Side-chain swaps in a minibinder against a 2Fe-2S ferredoxin

The target is a 2Fe-2S ferredoxin from Pseudomonadota.

Target sequence: MPVIHVTNRKGVSSTLEAEVGVPLMEALREHGDVEALCGGNCACATCHVHIDERWIERVGSAGPDEMTLLDYSMEKRPTSRLSCQVQMVEAFDGLQLHIAASEG

Starting binder: DKHLKKKYKKEIRKLIKNANEGNYLKVKIKIIKIAKEYKKQGGDLDDLIEALKELYETETNVEKKYVIKNLIRILSRI

Predicted starting complex, target first:
């Protein structure tokens, strides 16, 4: 199972295991000791993550619909993704990301 | 225009009613497009925000409430 390195909104880092073939958001939701995620399919701010700069090319770019939603975020960065739109694959073992600040 | 306002509010209510975990992204994108078109036709986005706030008040599904809240925030920035 891929291991993901997550830094929360307070700067605290942890690791979690992710199931291949499910969205990154589901791994983040299940891990419990990061901020509780209440959305699905782009429903809330906790879906927004900043992919580590070294990983963004491997993870890939946001599609047009995802980008449209990200464009209205005050926390948008070049590394922004909505975690519900990132499918986990084995190649993402060691993935590093930061949970974006809450926008409500 | 009263007819324009009623039409657009009705469409937003229909989209939210049919929204679920399988289509939230597409619903949000469509509502954003509808809001932009309403504004382009001279509509006041506060009309649509009012409709969303009413839906928020009566919605019992926690996830859908957050979708509606996020849409209110987005429309406020258009």
């Amino acid at each position: 199972m891929p291991v993901i390195h997550v830094t929360n909104r307070k700067g605290v880092s942890s690791t979690l295991e992710a199931e291949v073939g499910v969205p990154l958001m589901e791994a983040l939701r299940e891990h419990g000791d990061v901020e509780a995620l209440c959305g699905g399919n782009c429903a809330c701010a906790t879906c927004h993550v900043h992919i580590d700069e070294r990983w963004i090319e491997r993870v890939g770019s946001a599609g047009p619909d995802e980008m449209t939603l990200l464009d209205y975020s005050m926390e948008k960065r070049p590394t922004s993704r909505l975690s519900c739109q990132v499918q986990m694959v084995e190649a993402f073992d060691g993935l590093q990301l930061h949970i974006a600040a809450s926008e409500g | 225009d009263k007819h324009l306002k009623k039409k657009y509010k009705k469409e937003i209510r229909k989209l939210i009613k049919n929204a679920n975990e399988g289509n939230y992204l597409k619903v949000k994108i469509k509502i954003i497009k509808i809001a932009k078109e309403y504004k382009k036709q001279g509509g006041d986005l506060d009309d649509l925000i009012e409709a969303l706030k009413e839906l928020y008040e009566t919605e019992t599904n926690v996830e859908k409430k957050y979708v509606i809240k996020n849409l209110i925030r987005i429309l406020s920035r258009i």

All structures and binding outcomes here come from computation, and none has been measured.

1. The first step combines L25W, Y66W and K69Q in the binder. L25, on helix 2, rests against the target's C42, D65 and L69; on helix 4, Y66 touches target C44 and K69 grazes target G104. The combination is predicted to weaken binding, so the starting design remains the current lead. The model cannot place this variant with confidence, leaving no new contacts to interpret. Two tryptophans may be too much bulk, but no single swap can be blamed.

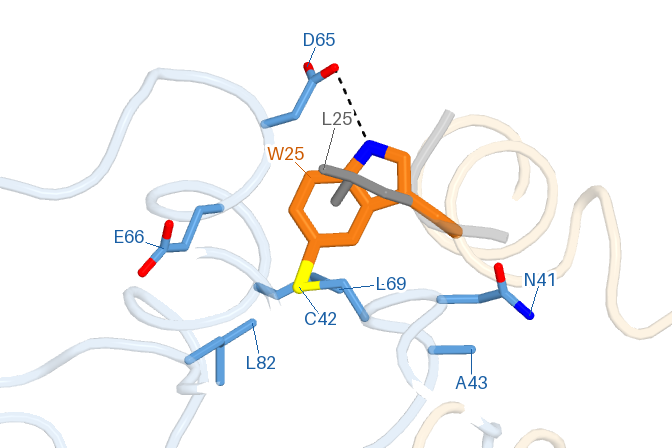
L25W near target C42, D65 and L69, with the old side chain in gray, the new one in orange and target residues in blue. Only one of the repeated predictions is pictured each time, with dashes for its possible hydrogen bonds; the text goes by what most predictions agree on, which may be fewer bonds.

2. L25F alone puts an aromatic ring in place of the leucine that meets target C42, D65 and L69. This is predicted to strengthen binding and becomes the current lead. The binder shifts, and F25 lies against the target's T46, D65, E66, L69, L82, C84 and Q85. Binder E21 and K33 gain salt bridges to target R29 and D65, while binder Y24 and K28 lose their links to target N41 and C42. The ring probably fills the space toward L82 and C84 better than leucine does.

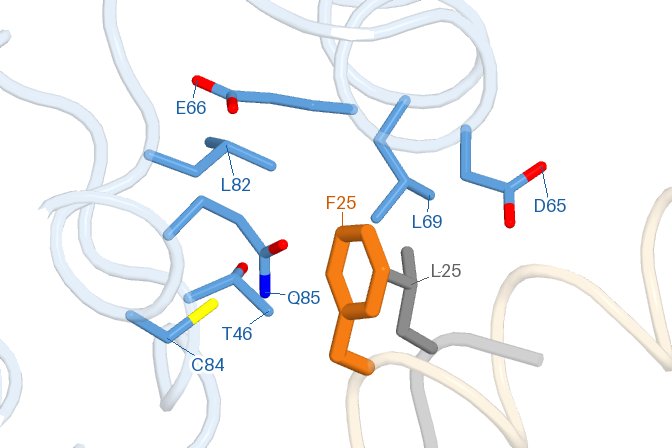
L25F among target T46, D65, E66, L69, L82, C84 and Q85.

3. R73D reverses a charge on binder helix 4, where the arginine lies along target E103, forming a salt bridge with it and a hydrogen bond to its backbone. The model expects weaker binding, and R73 stays. Aspartate hardly reaches E103, and although binder R77 picks up a salt bridge there, it loses its packing against target Y72. A short, acidic side chain is probably a poor partner for this glutamate in both reach and charge.

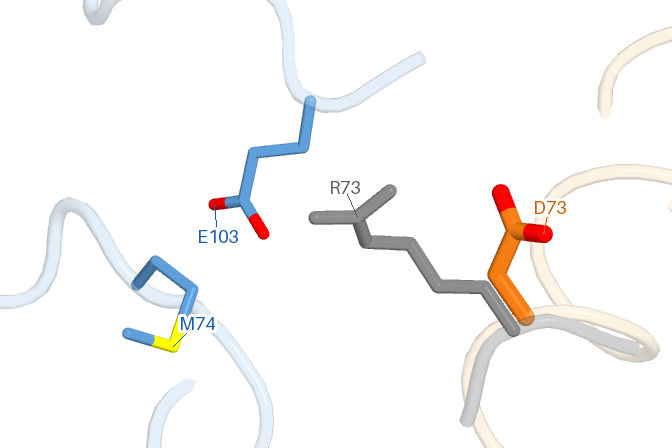
R73D beside target M74 and E103.

4. Next come F25L and K28Q, both on binder helix 2. F25 occupies the patch from target D65 to Q85, while K28 hydrogen-bonds to target T46 and leans on L69. Together they are predicted to strengthen binding, and both enter the current lead. L25 keeps the target's D65, E66, L69 and Q85 but gives up T46, L82 and C84, and Q28 still touches L69. Binder K26 replaces K33 as the salt-bridge partner of target D65. Since phenylalanine beat leucine in step 2, glutamine may be the helpful change, but it is not tested alone and the contacts do not explain the gain.

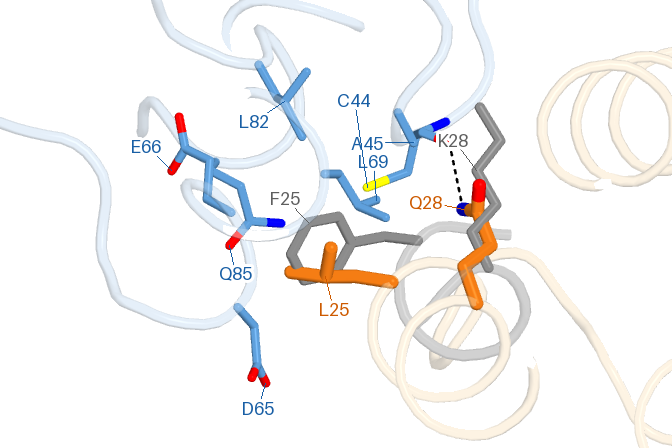
F25L and K28Q with target C44, D65, E66, L69, L82 and Q85.

5. K26S, I29V and Y66A shorten three binder side chains. K26 pairs with target D65, I29 sits against target D65, T68 and L69, and Y66 touches target N41 and hydrogen-bonds to the backbone of G39. Predicted binding is essentially unchanged, so the current lead stands. In a shifted pose, S26 has no lasting partner, V29 keeps D65 and T68, and A66 only brushes target L37. Either the lost polar contacts matter little, or gains and losses among the swaps cancel.

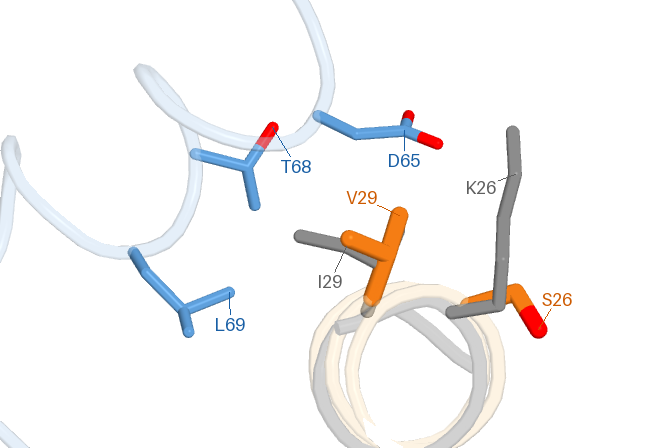
I29V and K26S near target D65, T68 and L69.

6. I29V by itself takes one carbon from the binder side chain facing target D65, T68 and L69. The swap is predicted to strengthen binding and is carried forward. V29 loses L69, but binder I32, a helical turn away, now meets both T68 and L69. The smaller residue plausibly lets helix 2 settle more snugly against the target helix. This also suggests that K26S, Y66A or both offset a benefit in step 5.

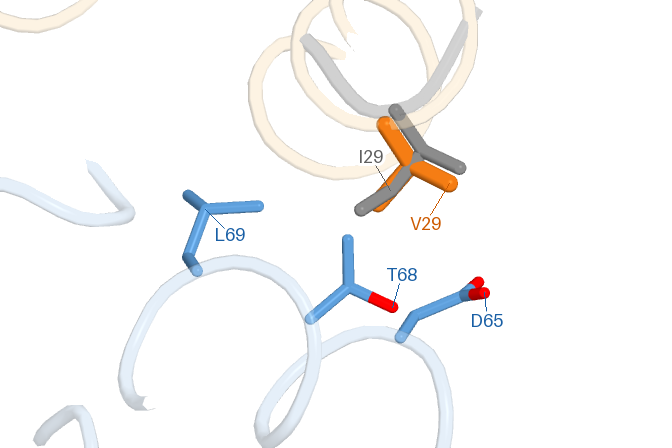
I29V facing target D65, T68 and L69.

7. Y24F removes the hydroxyl from a tyrosine on binder helix 2 that only skims target C44. The prediction shows no real change in binding, and Y24 is kept. F24 makes fuller contact with C44, but apparently neither that contact nor the hydroxyl counts for much.

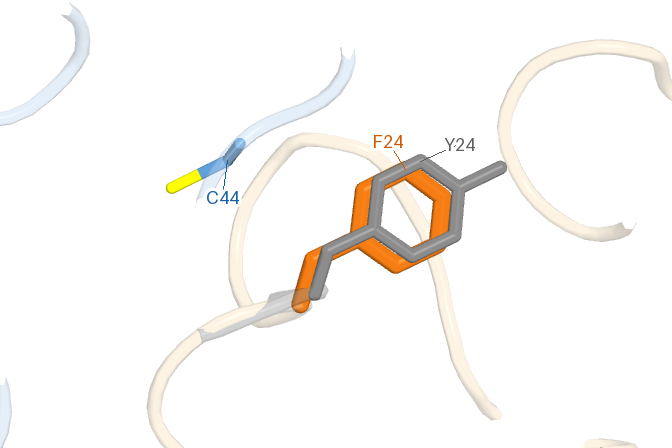
Y24F next to target C44.

8. I74F enlarges a residue on binder helix 4 that rests against target Y72. It is predicted to weaken binding sharply and is dropped. F74 touches target L69 as well as Y72, but the binder moves. Its Q28 loses a hydrogen bond to the backbone of target C44, its I32 leaves L69, and its E63 loses a salt bridge to target R29. The ring seems too large for this spot, gaining a local contact at the expense of the wider fit.

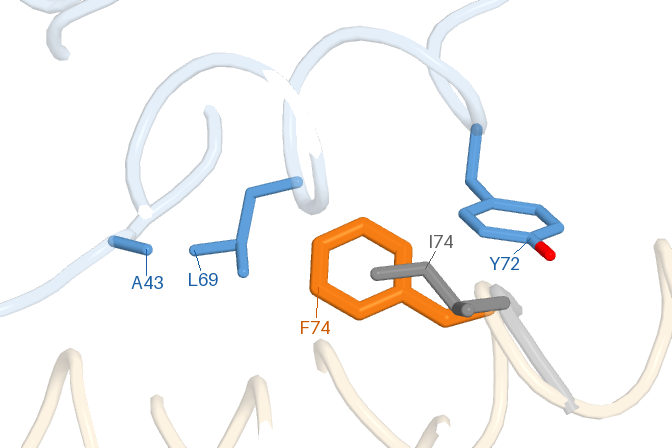
I74F with target A43, L69 and Y72.

9. This step makes L25F, I32V and I78M. Binder L25 touches target D65, L69 and Q85, I32 touches T68 and L69, and I78, at the binder's C-terminus, lies against target Y72. The set is predicted to strengthen binding, and all three swaps join the current lead. F25 adds the target's E66, L82 and C84, while V32 and M78 keep their predecessors' partners. Binder V29 now reaches L69 and K33 bridges to D65 again, though K36 loses a hydrogen bond to target Y72. Step 2 makes the ring a likely contributor, but the individual shares cannot be separated here.

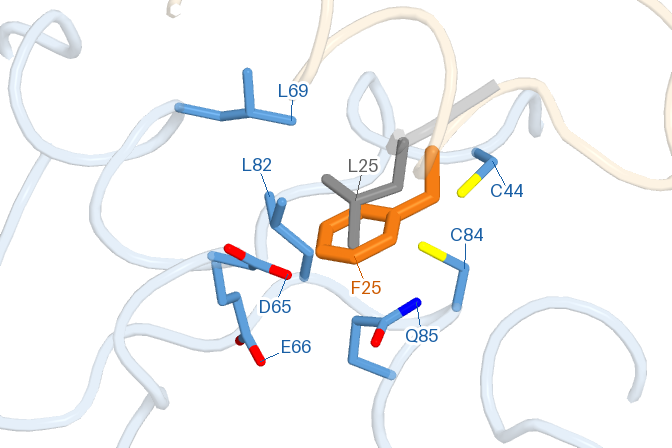
L25F among target D65, E66, L69, L82, C84 and Q85.

10. F25L is now paired with Q28H. Binder F25 reaches to target L82 and C84, and Q28 touches target L69 while hydrogen-bonding to the backbone of C44. A large loss of binding is predicted, and neither swap is kept. L25 retains only D65 and L69, and H28 lacks the hydrogen bond. The binder shifts, gaining contacts with target N41 as its V29 and V32 come off L69. Leucine was acceptable alongside glutamine in step 4, so the trouble may be the histidine, or the loss of ring and hydrogen bond together.

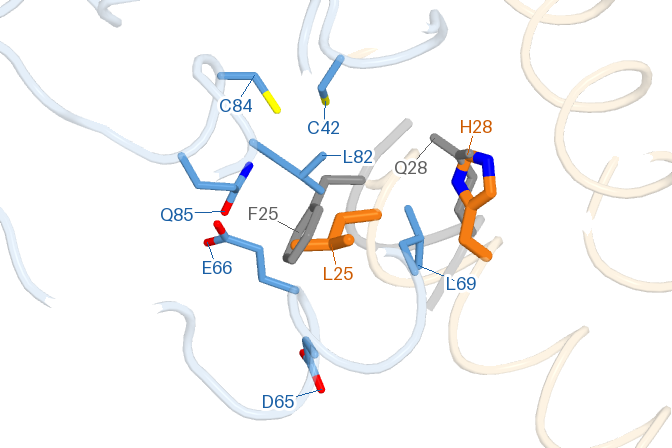
F25L and Q28H with target C42, D65, L69, L82, C84 and Q85.

11. V29T replaces a methyl with a hydroxyl on the binder valine that nestles against target D65, T68 and L69. This is predicted to weaken binding, so valine stays. T29 loses T68, and binder V32 loses L69. Threonine is nearly the same shape as valine, which suggests that the position needs nonpolar character as well as modest size.

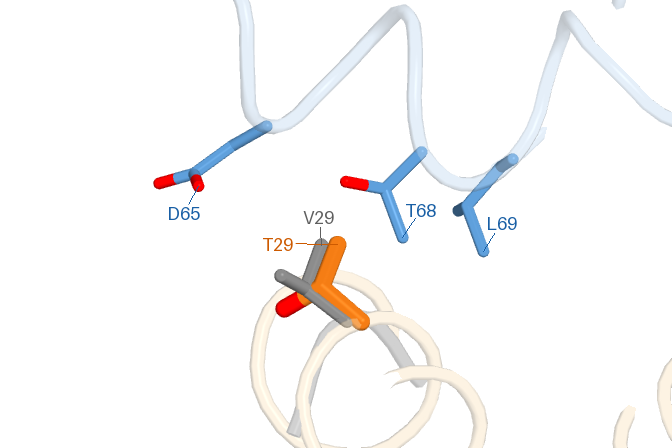
V29T facing target D65, T68 and L69.

12. F25R puts a positive charge in place of the binder ring that contacts target D65, E66, L69, L82, C84 and Q85. Predicted binding falls steeply, and the current lead holds. R25 forms a salt bridge with D65, hydrogen-bonds to Q85 and touches C42, but abandons L69, L82 and C84. The salt bridge from binder E63 to target R29 also goes. Despite the acidic residues nearby, new polar bonds apparently cannot make up for the lost hydrophobic packing.

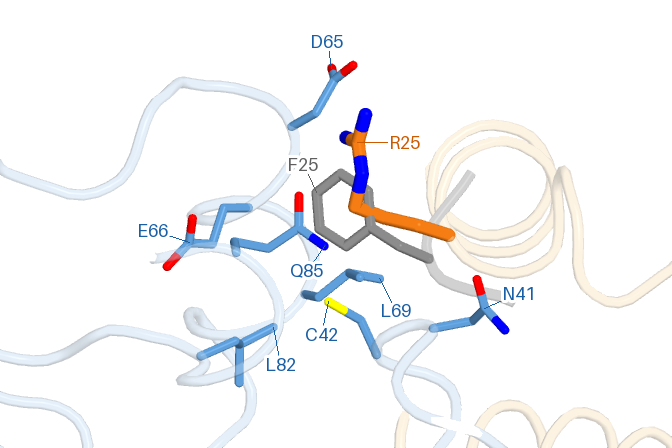
R25, introduced by F25R, near target C42, D65, L69, L82 and Q85.

13. E21D, Y66F and I74W go in together. Binder E21, in a loop, has no stable target partner, Y66 leans on target N41, and I74 sits against target L69 and Y72. The trio is predicted to weaken binding greatly and is set aside. D21 is equally unengaged, and F66 only grazes target N41 and A43. W74 keeps L69 and Y72, while binder V29 loses target T68. The contacts change too little to explain so large a drop, though step 8 makes bulk at position 74 the main suspect.

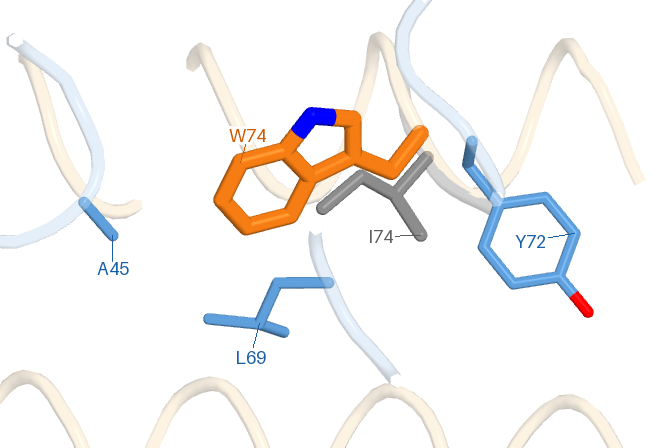
I74W with target A45, L69 and Y72.

14. The swaps here are V32S, E63H and Y66F. Binder V32 rests on target T68 and L69, E63 on helix 4 forms the salt bridge with target R29, and Y66 touches target N41. Binding is expected to weaken, and none is adopted. S32 scarcely meets T68 and L69, H63 loses the bridge and just brushes N41, and F66 has only glancing contact with target C38 and N41. All three positions loosen, so any could contribute.

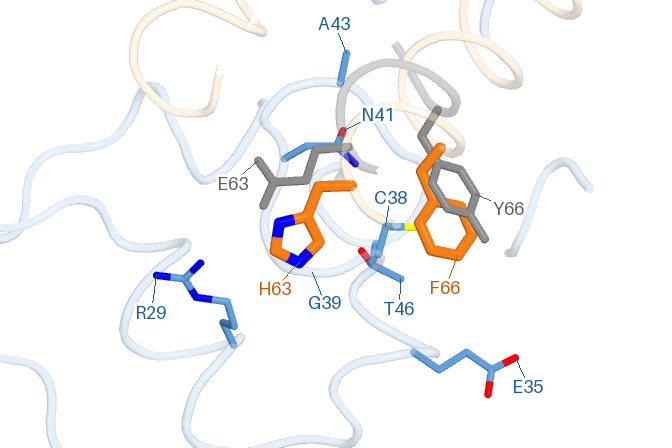
Y66F and E63H near target R29, C38, N41 and A43.

15. F25Q, N70A and R77F alter both contacting helices of the binder. F25 covers the patch around target L69 and L82, and N70 touches target T46. R77 lies along target Y72, hydrogen-bonds to its backbone and pairs with target E103. The model predicts much weaker binding, so the current lead is unchanged. No reliable placement emerges from which to read contacts. Removing a hydrophobic anchor and a charged one at once could explain this, but neither is isolated.

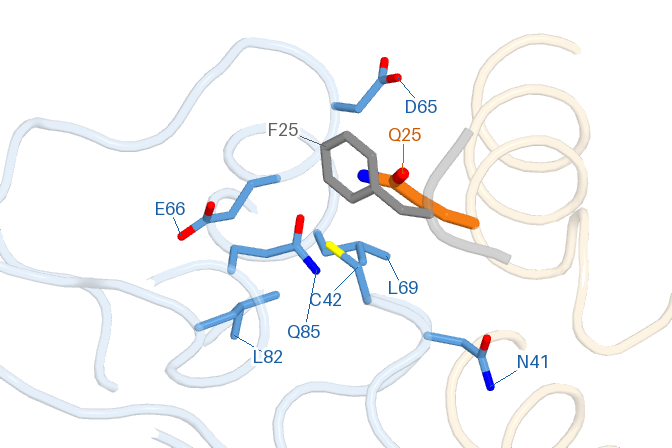
F25Q near target D65, E66, L69, L82 and Q85.

16. M78F exchanges the binder's terminal methionine, which lies against target Y72, for an aromatic residue. It is predicted to weaken binding, and M78 remains. F78 still touches Y72, but binder V32 loses target L69 and binder E63 loses its bridge to target R29. A rigid ring may fit here less easily than an aliphatic chain, disturbing contacts farther away.

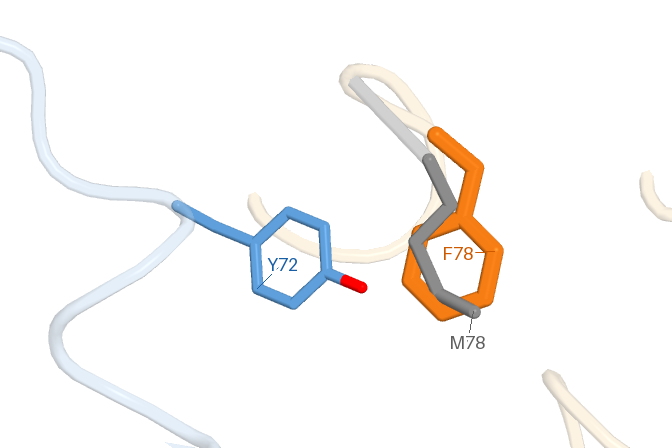
M78F beside target Y72.

17. E63V removes the binder carboxylate that pairs with target R29. Weaker binding is predicted, and E63 is retained. V63 makes only a passing contact with target A43, and no other contact changes. The lost salt bridge is the simplest explanation, and it fits the result with histidine in step 14.

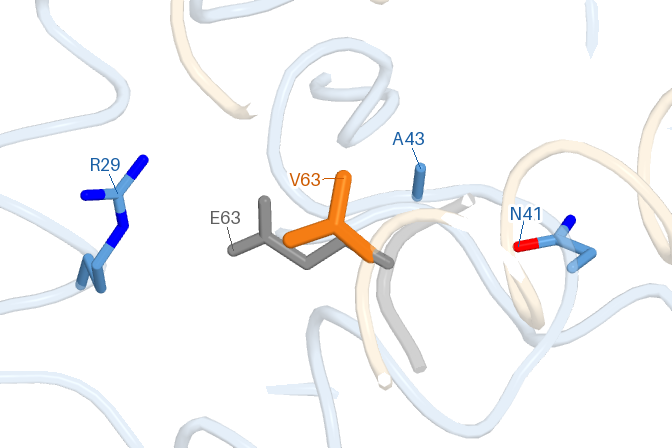
E63V near target R29, N41 and A43.

The best design is the lead from step 9, which differs from the start by L25F, K28Q, I29V, I32V and I78M. It is predicted to bind far more strongly than the starting binder, and its interface is modelled with confidence.

Final binder: DKHLKKKYKKEIRKLIKNANEGNYFKVQVKIVKIAKEYKKQGGDLDDLIEALKELYETETNVEKKYVIKNLIRILSRM

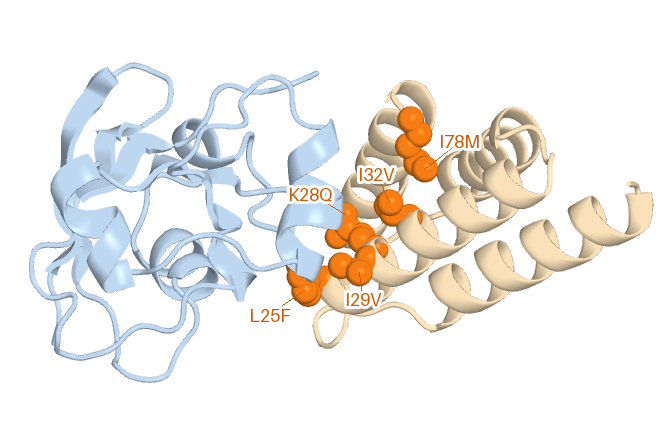
The final complex, with the target in pale blue, the binder in pale orange and the side chains that differ from the start as orange spheres.

For this target, the predictions favor a closely fitted nonpolar face on binder helix 2. Position 25 suits phenylalanine, which spans the target's L69, L82 and C84. Leucine can serve in some combinations, but arginine is strongly disfavored, and the variants carrying tryptophan or glutamine also fare poorly. Position 29 prefers valine to the larger isoleucine or the polar threonine. Valine at 32 continues this face over target T68 and L69, and glutamine at 28 offers a hydrogen bond to the backbone of target C44, though neither swap is tested alone.

Around that face, the predictions favor complementary charges: glutamate at binder position 63 for target R29, and arginine at 73 for target E103. Binder K33 and R77 add salt bridges to target D65 and E103, with less direct evidence of their value. Beside target Y72, the preference is for aliphatic side chains, isoleucine at binder position 74 and methionine at 78. Aromatic rings are best avoided at both, since they keep the local contact but tend to cost contacts elsewhere.